User: What chemical problem does this site pose for a binder?

Reply: The target, a nuclear transport factor 2 family protein from Erythrobacteraceae, presents a sheet where hydrophobic side chains lie among arginines and exposed backbone. A binder must cover the greasy parts without stranding polar groups. Structures and outcomes here are all computed, with binding judged from modelled complexes rather than measured.

User: The target sequence is MFSWLTKSRLQTARAFVEAMNGRDFAQIKNYLADDVRFIDSSGRELQSADKCLELFHRLLATAPDLQIEIGAIAERGNDILISGRSKTSTAELRGASQWRAKVEGGKIIEWQMYSNRLTPSLILLLMKDES

The starting minibinder, our first reference, is MLTREEIIEIFIEAAKDYLGEDVDEDEVREILDEIEEEELQSMYEFGERIDGNPDAYDFALITIEQKLEENQ

What does Pro54Gln/Thr63Pro do to it?

Reply: Binder Pro54 rests on target Leu81, while Thr63 grazes target Ala72 and Ser83. The modelled interaction gets weaker, and no reliable pose emerges. Proline may disrupt helix 4, though neither mutation is tested alone.

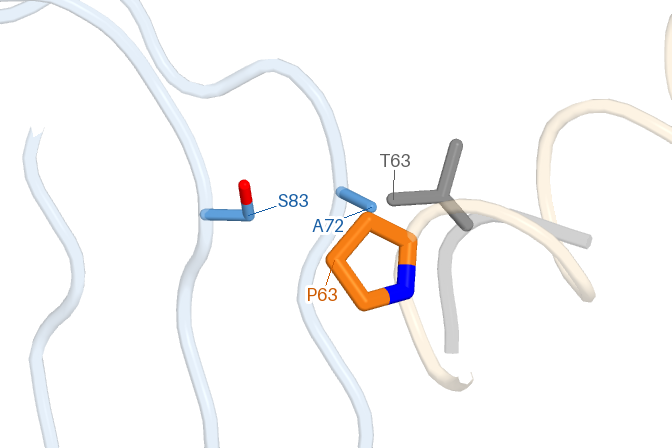
Thr63Pro near target Ala72 and Ser83, with the old side chain gray, the new one orange and target residues blue. Dashes in these pictures mark polar contacts in a single prediction; the text follows the consensus of the predictions, so the two can differ.

User: And Gln66Asn?

Reply: Gln66 hydrogen-bonds to the backbone of target Gly71 and touches Ala72. Predicted binding is about unchanged. Asparagine keeps Ala72 and bonds to the target's Ile73 backbone instead, apparently an even trade, while binder Asp58 gains a salt bridge to target Arg76.

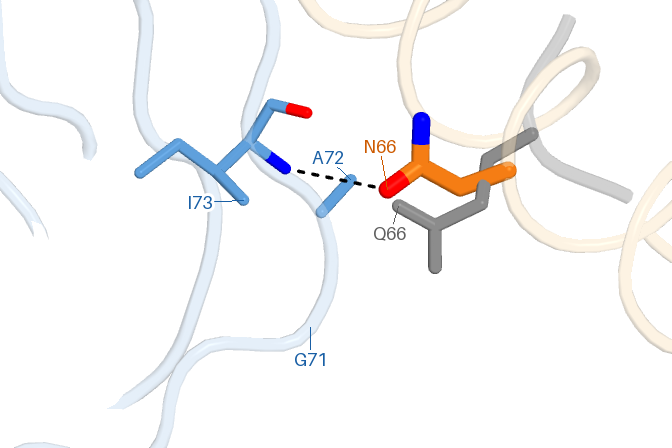
Gln66Asn beside target Gly71, Ala72 and Ile73.

User: What about Phe59Gly?

Reply: Phe59, on helix 4, lies against target Leu81, Ile82, Gln98, Trp99 and Tyr114. By the model, this variant is less likely to bind, and its placement is uncertain. Glycine probably leaves that patch uncovered and loosens the helix.

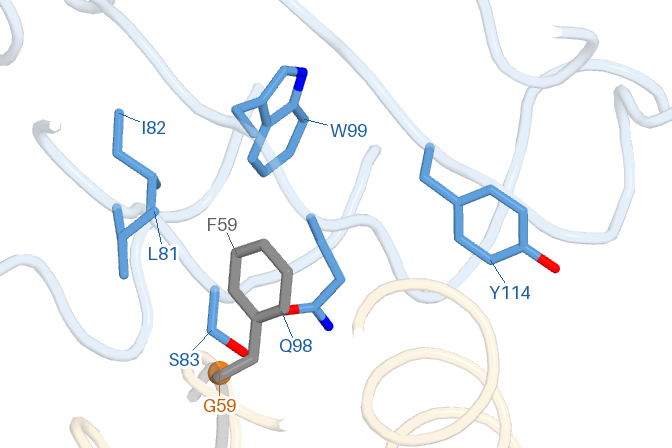
Phe59Gly among target Leu81, Ile82, Gln98, Trp99 and Tyr114.

User: Phe59Leu/Thr63Leu?

Reply: This changes the same ring and the lightly touching Thr63. The modelled interaction weakens, with no dependable pose. Leucine may not replace a broad aromatic face, but either mutation could be responsible.

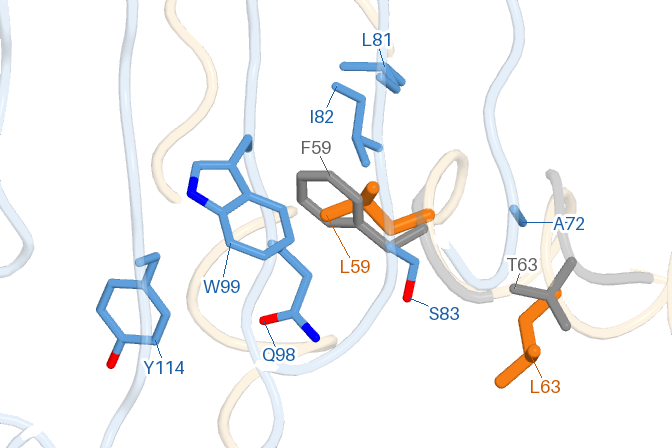
Phe59Leu/Thr63Leu near target Ala72, Leu81 and Gln98.

User: How does Tyr18Lys/Gln66Ile fare?

Reply: Tyr18, on helix 1, leans on target Arg76, and Gln66 has its backbone bond. The model finds binding about as likely as before. Lys18 puts like charge near Arg76, and Ile66 keeps only target Ala72. New contacts may compensate: binder Glu45 with target Tyr114, and binder Phe46 with target Gln112.

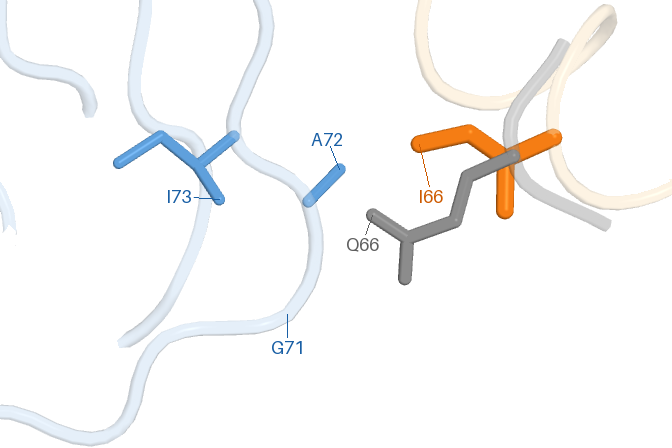
Gln66Ile beside target Gly71, Ala72 and Ile73.

User: Glu45Ile/Ile62Val?

Reply: Glu45 has no steady partner in the reference, whereas Ile62 touches target Ala72, Ile73, Ala74, Arg76 and Leu81. Binding becomes less likely, by the model, and no clear pose forms. Shortening the well-surrounded Ile62 is a plausible cause.

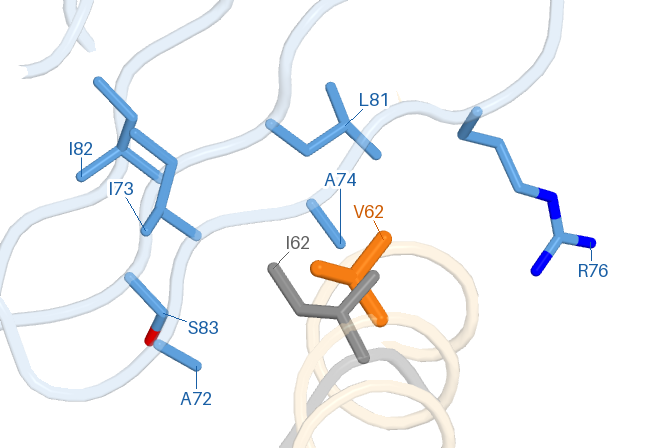
Ile62Val near target Ala72, Ala74, Arg76 and Leu81.

User: Glu45Arg/Phe59Ile?

Reply: These replace the unengaged glutamate and the ring over target Leu81. The modelled interaction is weaker, without a trustworthy arrangement. Branched isoleucine may fit the patch poorly, though the charge reversal could also contribute.

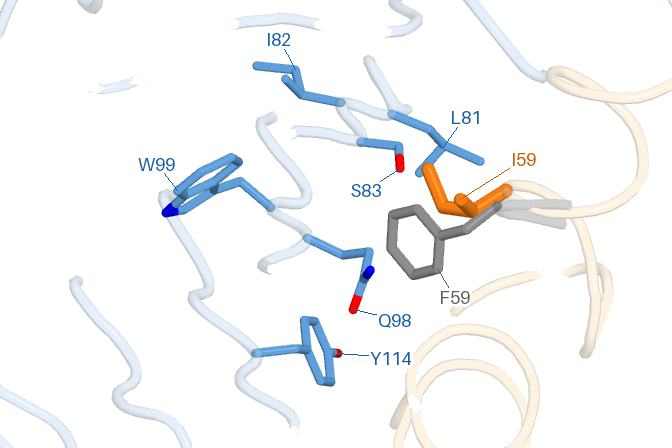
Phe59Ile among target Leu81, Ile82, Gln98 and Trp99.

User: What happens with Ser42Lys/Phe59His?

Reply: Ser42, on helix 3, hydrogen-bonds to target Gln98, which Phe59 also touches. The model rates this variant much less likely to bind and cannot place it reliably. Lysine may crowd Gln98, and histidine may be too polar for its surroundings.

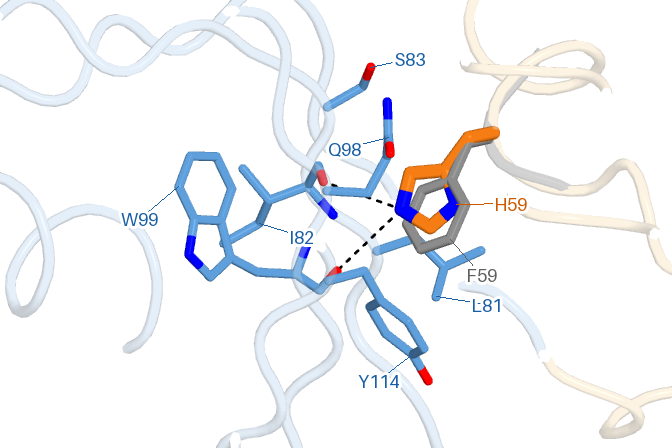
Phe59His among target Leu81, Ile82, Gln98 and Trp99.

User: And Asp58Phe?

Reply: Asp58 sits against target Leu81. The modelled interaction gets much weaker, leaving no credible pose. The ring may be too bulky here, and it removes a negative charge near target Arg76.

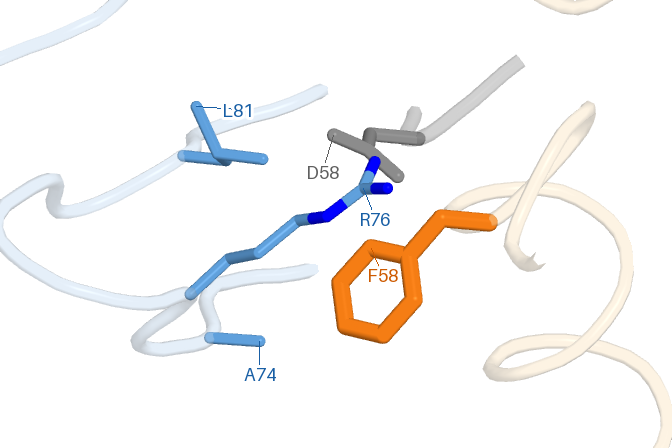
Asp58Phe near target Ala74, Arg76 and Leu81.

User: Glu36Asp?

Reply: Glu36, in a loop, only brushes target Arg85. Predicted binding holds level. Aspartate forms a salt bridge with that arginine, but exposed ion pairs often add little because water competes for them.

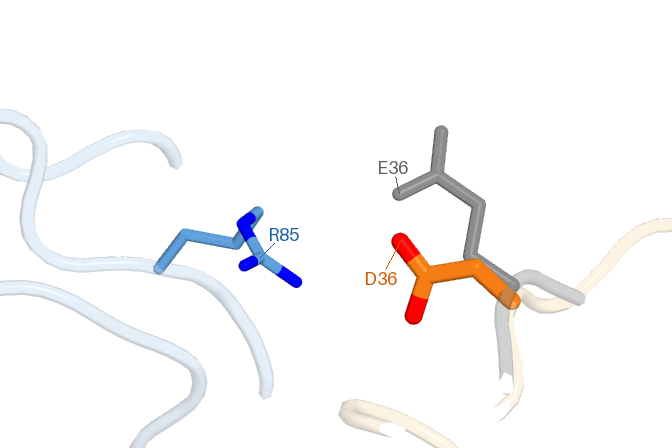
Glu36Asp beside target Arg85.

User: Phe59Tyr/Ile62Leu?

Reply: Both original residues press on target Leu81 and its neighbours. The variant is less likely to bind, by the model, with its pose unresolved. An added hydroxyl or shifted branch might spoil a close fit.

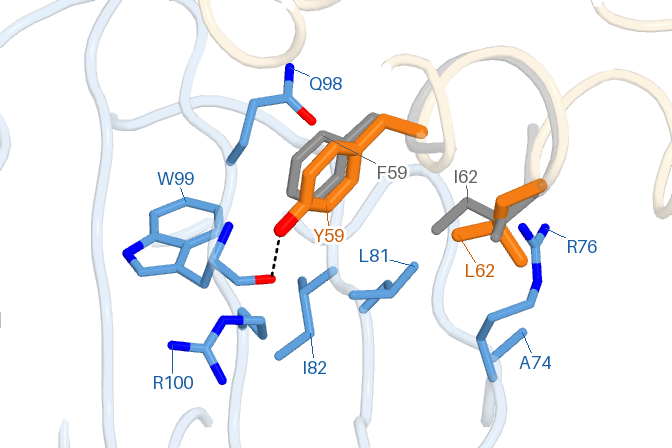
Phe59Tyr/Ile62Leu near target Arg76, Leu81 and Trp99.

User: What about Ile50Leu?

Reply: Ile50, in the loop after helix 3, contacts target Tyr114. The modelled interaction gets much stronger, and this becomes the reference. Leu50 lies against target Arg100, binder Met43 reaches target Gln98, and binder Glu45 packs against and hydrogen-bonds to target Tyr114. Leucine's different branching may let helix 3 settle more closely.

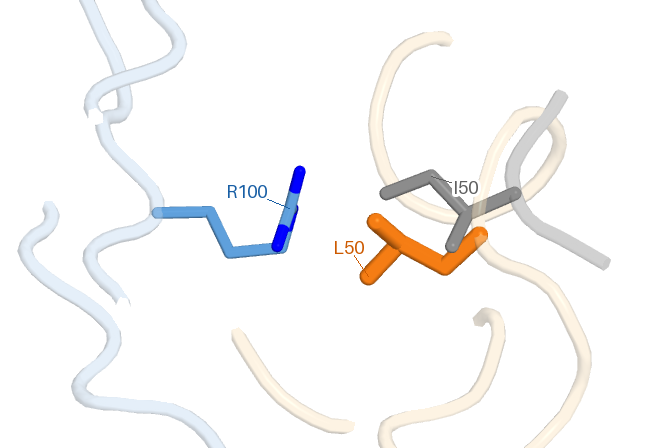
Ile50Leu beside target Arg100, with the old binder laid onto the new pose.

User: Glu38Lys/Phe59Leu?

Reply: In this reference, Glu38 forms salt bridges with target Arg85 and Arg117, while Phe59 covers target Leu81, Ile82, Gln98 and Trp99. By the model, binding is far less likely, and no convincing pose remains. Charge repulsion probably compounds the loss of the ring.

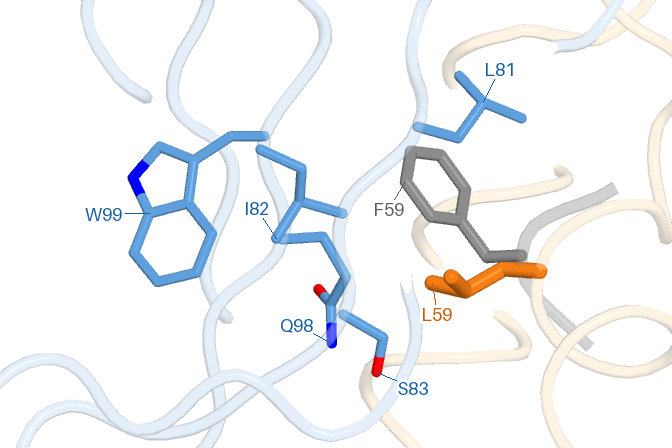
Phe59Leu among target Leu81, Ile82, Gln98 and Trp99.

User: Asp51Pro?

Reply: Loop residue Asp51 has no lasting target contact. The modelled interaction weakens. Pro51 touches target Arg100, and binder Phe46 and Leu50 gain contacts, but Met43 loses target Gln98 and Glu45 loses target Tyr114. A stiffer loop may reposition helix 3.

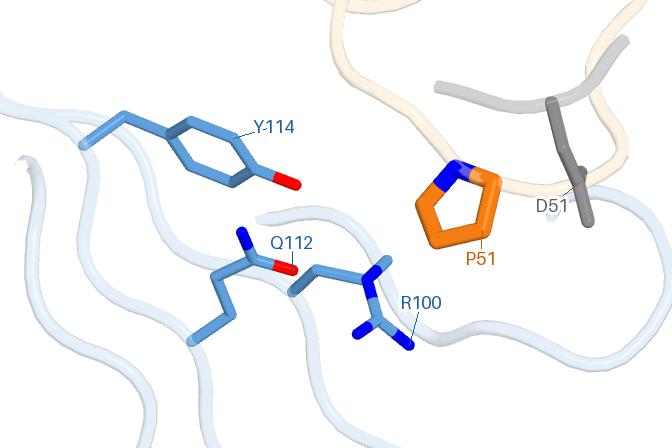
Asp51Pro near target Arg100, Gln112 and Tyr114.

User: How about Ser42Thr/Arg49Tyr?

Reply: Ser42 hydrogen-bonds to target Gln98, while Arg49 bonds to the backbone of target Ser41 and lies on Tyr114. The model makes this variant less likely to bind. Thr42 packs against target Gln98 and Tyr114, and Tyr49 merely skims target Gly43 and Gln112. Losing both hydrogen bonds may explain the decline.

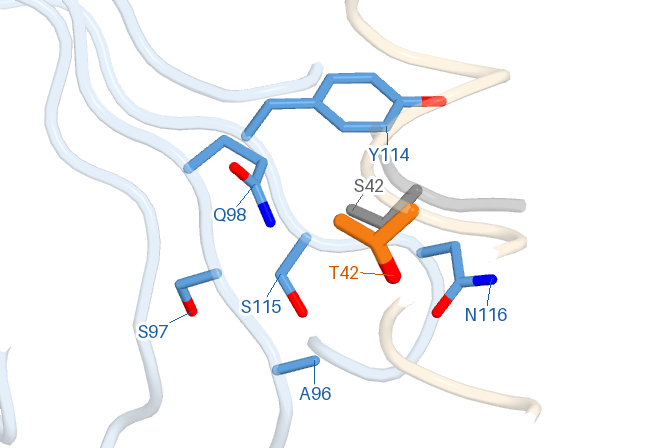
Ser42Thr near target Ala96, Gln98 and Tyr114.

User: Glu39Tyr/Ile62Ser?

Reply: Glu39 pairs with target Arg85 and touches Ala96, while Ile62 covers the patch around target Ala74. The modelled interaction is far weaker, with no settled pose. Giving up an ion pair and hydrophobic packing together is the likely cost.

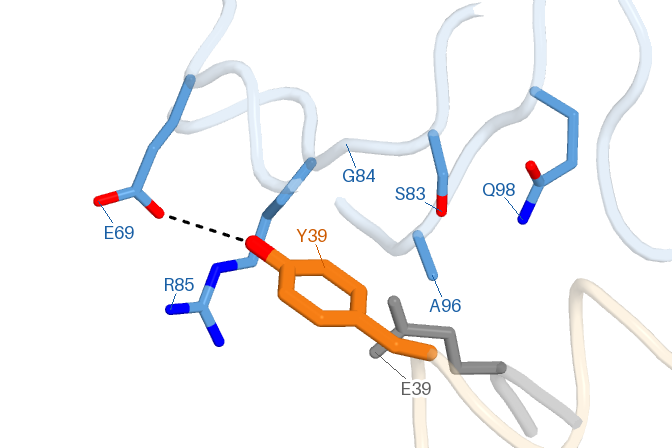
Glu39Tyr near target Ser83, Arg85 and Ala96.

User: Phe46Asn/Pro54Leu?

Reply: Phe46 contacts target Gln98, Trp99, Gln112 and Tyr114, and Pro54 contacts target Asp79 and Leu81. This variant is much more likely to bind, by the model, and becomes the reference. Asn46 hydrogen-bonds to Gln98 and keeps Tyr114, while Leu54 adds target Arg76. Binder Leu50 now meets target Leu81 and Tyr114, although Glu38 loses target Arg117. A matched amide and wider hydrophobic cover may both help, but their shares are unknown.

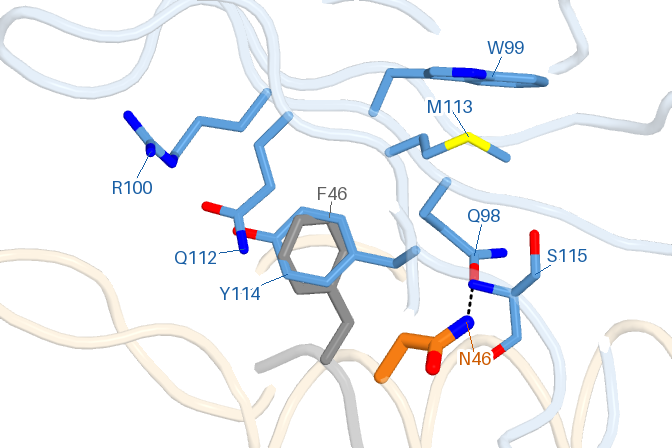
Phe46Asn near target Gln98, Trp99, Gln112 and Tyr114.

User: What does Ile62Val do alone?

Reply: Ile62 still spans target Ala72, Ile73, Ala74, Arg76 and Leu81. The modelled interaction gets weaker. Valine loses Ala72 and Ile73, and binder Phe59 slips off target Ile82. Binder Thr63 picks up Ala72, yet isoleucine's extra carbon seems to matter.

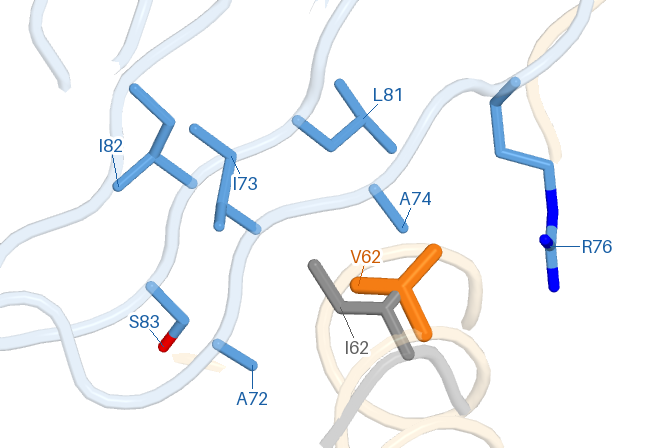
Ile62Val near target Ala72, Ile73, Ala74, Arg76 and Leu81.

User: Tyr18Phe/Phe59Tyr?

Reply: Tyr18 rests on target Arg76, and Phe59 now touches target Leu81, Ile82, Ser83, Gln98 and Tyr114. Binding is far less likely, by the model. Phe18 hardly reaches Arg76, while Tyr59 loses Tyr114 and hydrogen-bonds to the backbone of target Trp99. Burying a hydroxyl may cost more than that bond repays, though the contacts do not clearly explain so large a drop.

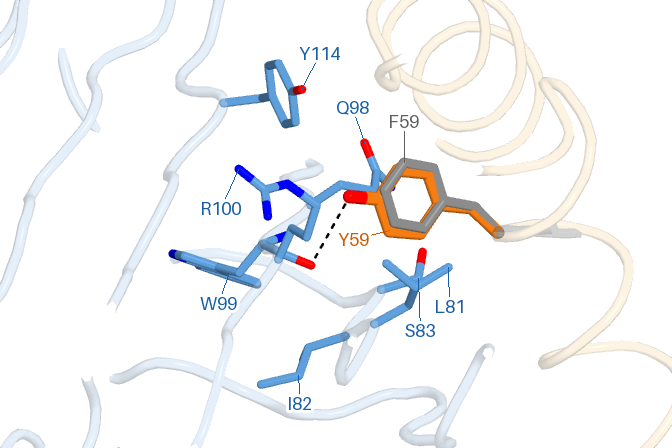
Phe59Tyr among target Leu81, Ser83, Gln98, Trp99 and Tyr114.

User: Which design comes out best?

Reply: The one carrying Phe46Asn/Ile50Leu/Pro54Leu has a confidently modelled interface and is predicted to be much more likely to bind than the start.

Its sequence is MLTREEIIEIFIEAAKDYLGEDVDEDEVREILDEIEEEELQSMYENGERLDGNLDAYDFALITIEQKLEENQ

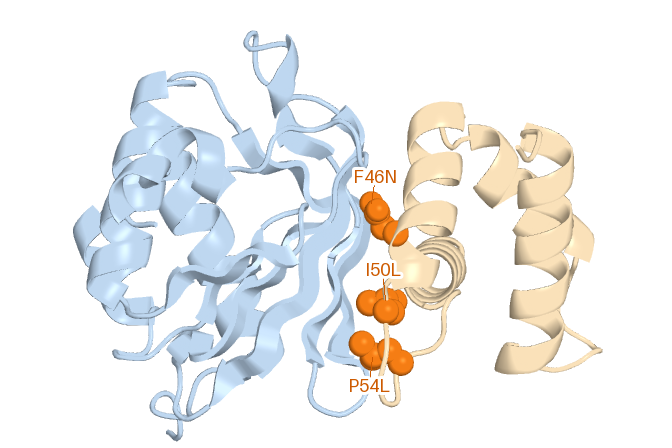
The final complex, with the target pale blue, the binder pale orange and side chains that differ from the start as orange spheres.

User: So what does this target want from a binder?

Reply: The predictions favor hydrophobic cover around target Leu81, supplied by binder Phe59, Ile62, Leu50 and Leu54. Every variant replacing Phe59 or Ile62 fares worse, although most carry a second mutation.

Around that core, they favor small polar side chains, binder Ser42 and Asn46, bonding to target Gln98, with binder Arg49 lying on target Tyr114. Acidic residues suit the arginines: binder Glu36, Glu38 and Glu39 face target Arg85, and binder Asp58 and Glu65 face target Arg76. Binder positions 36 and 66 tolerate conservative changes.

The predictions argue against shrinking binder residues 59 or 62, placing a bulky ring at 58 or introducing proline at 51. Less certainly, they discourage polar rings at 59, proline within helix 4 and positive charge facing target Arg85.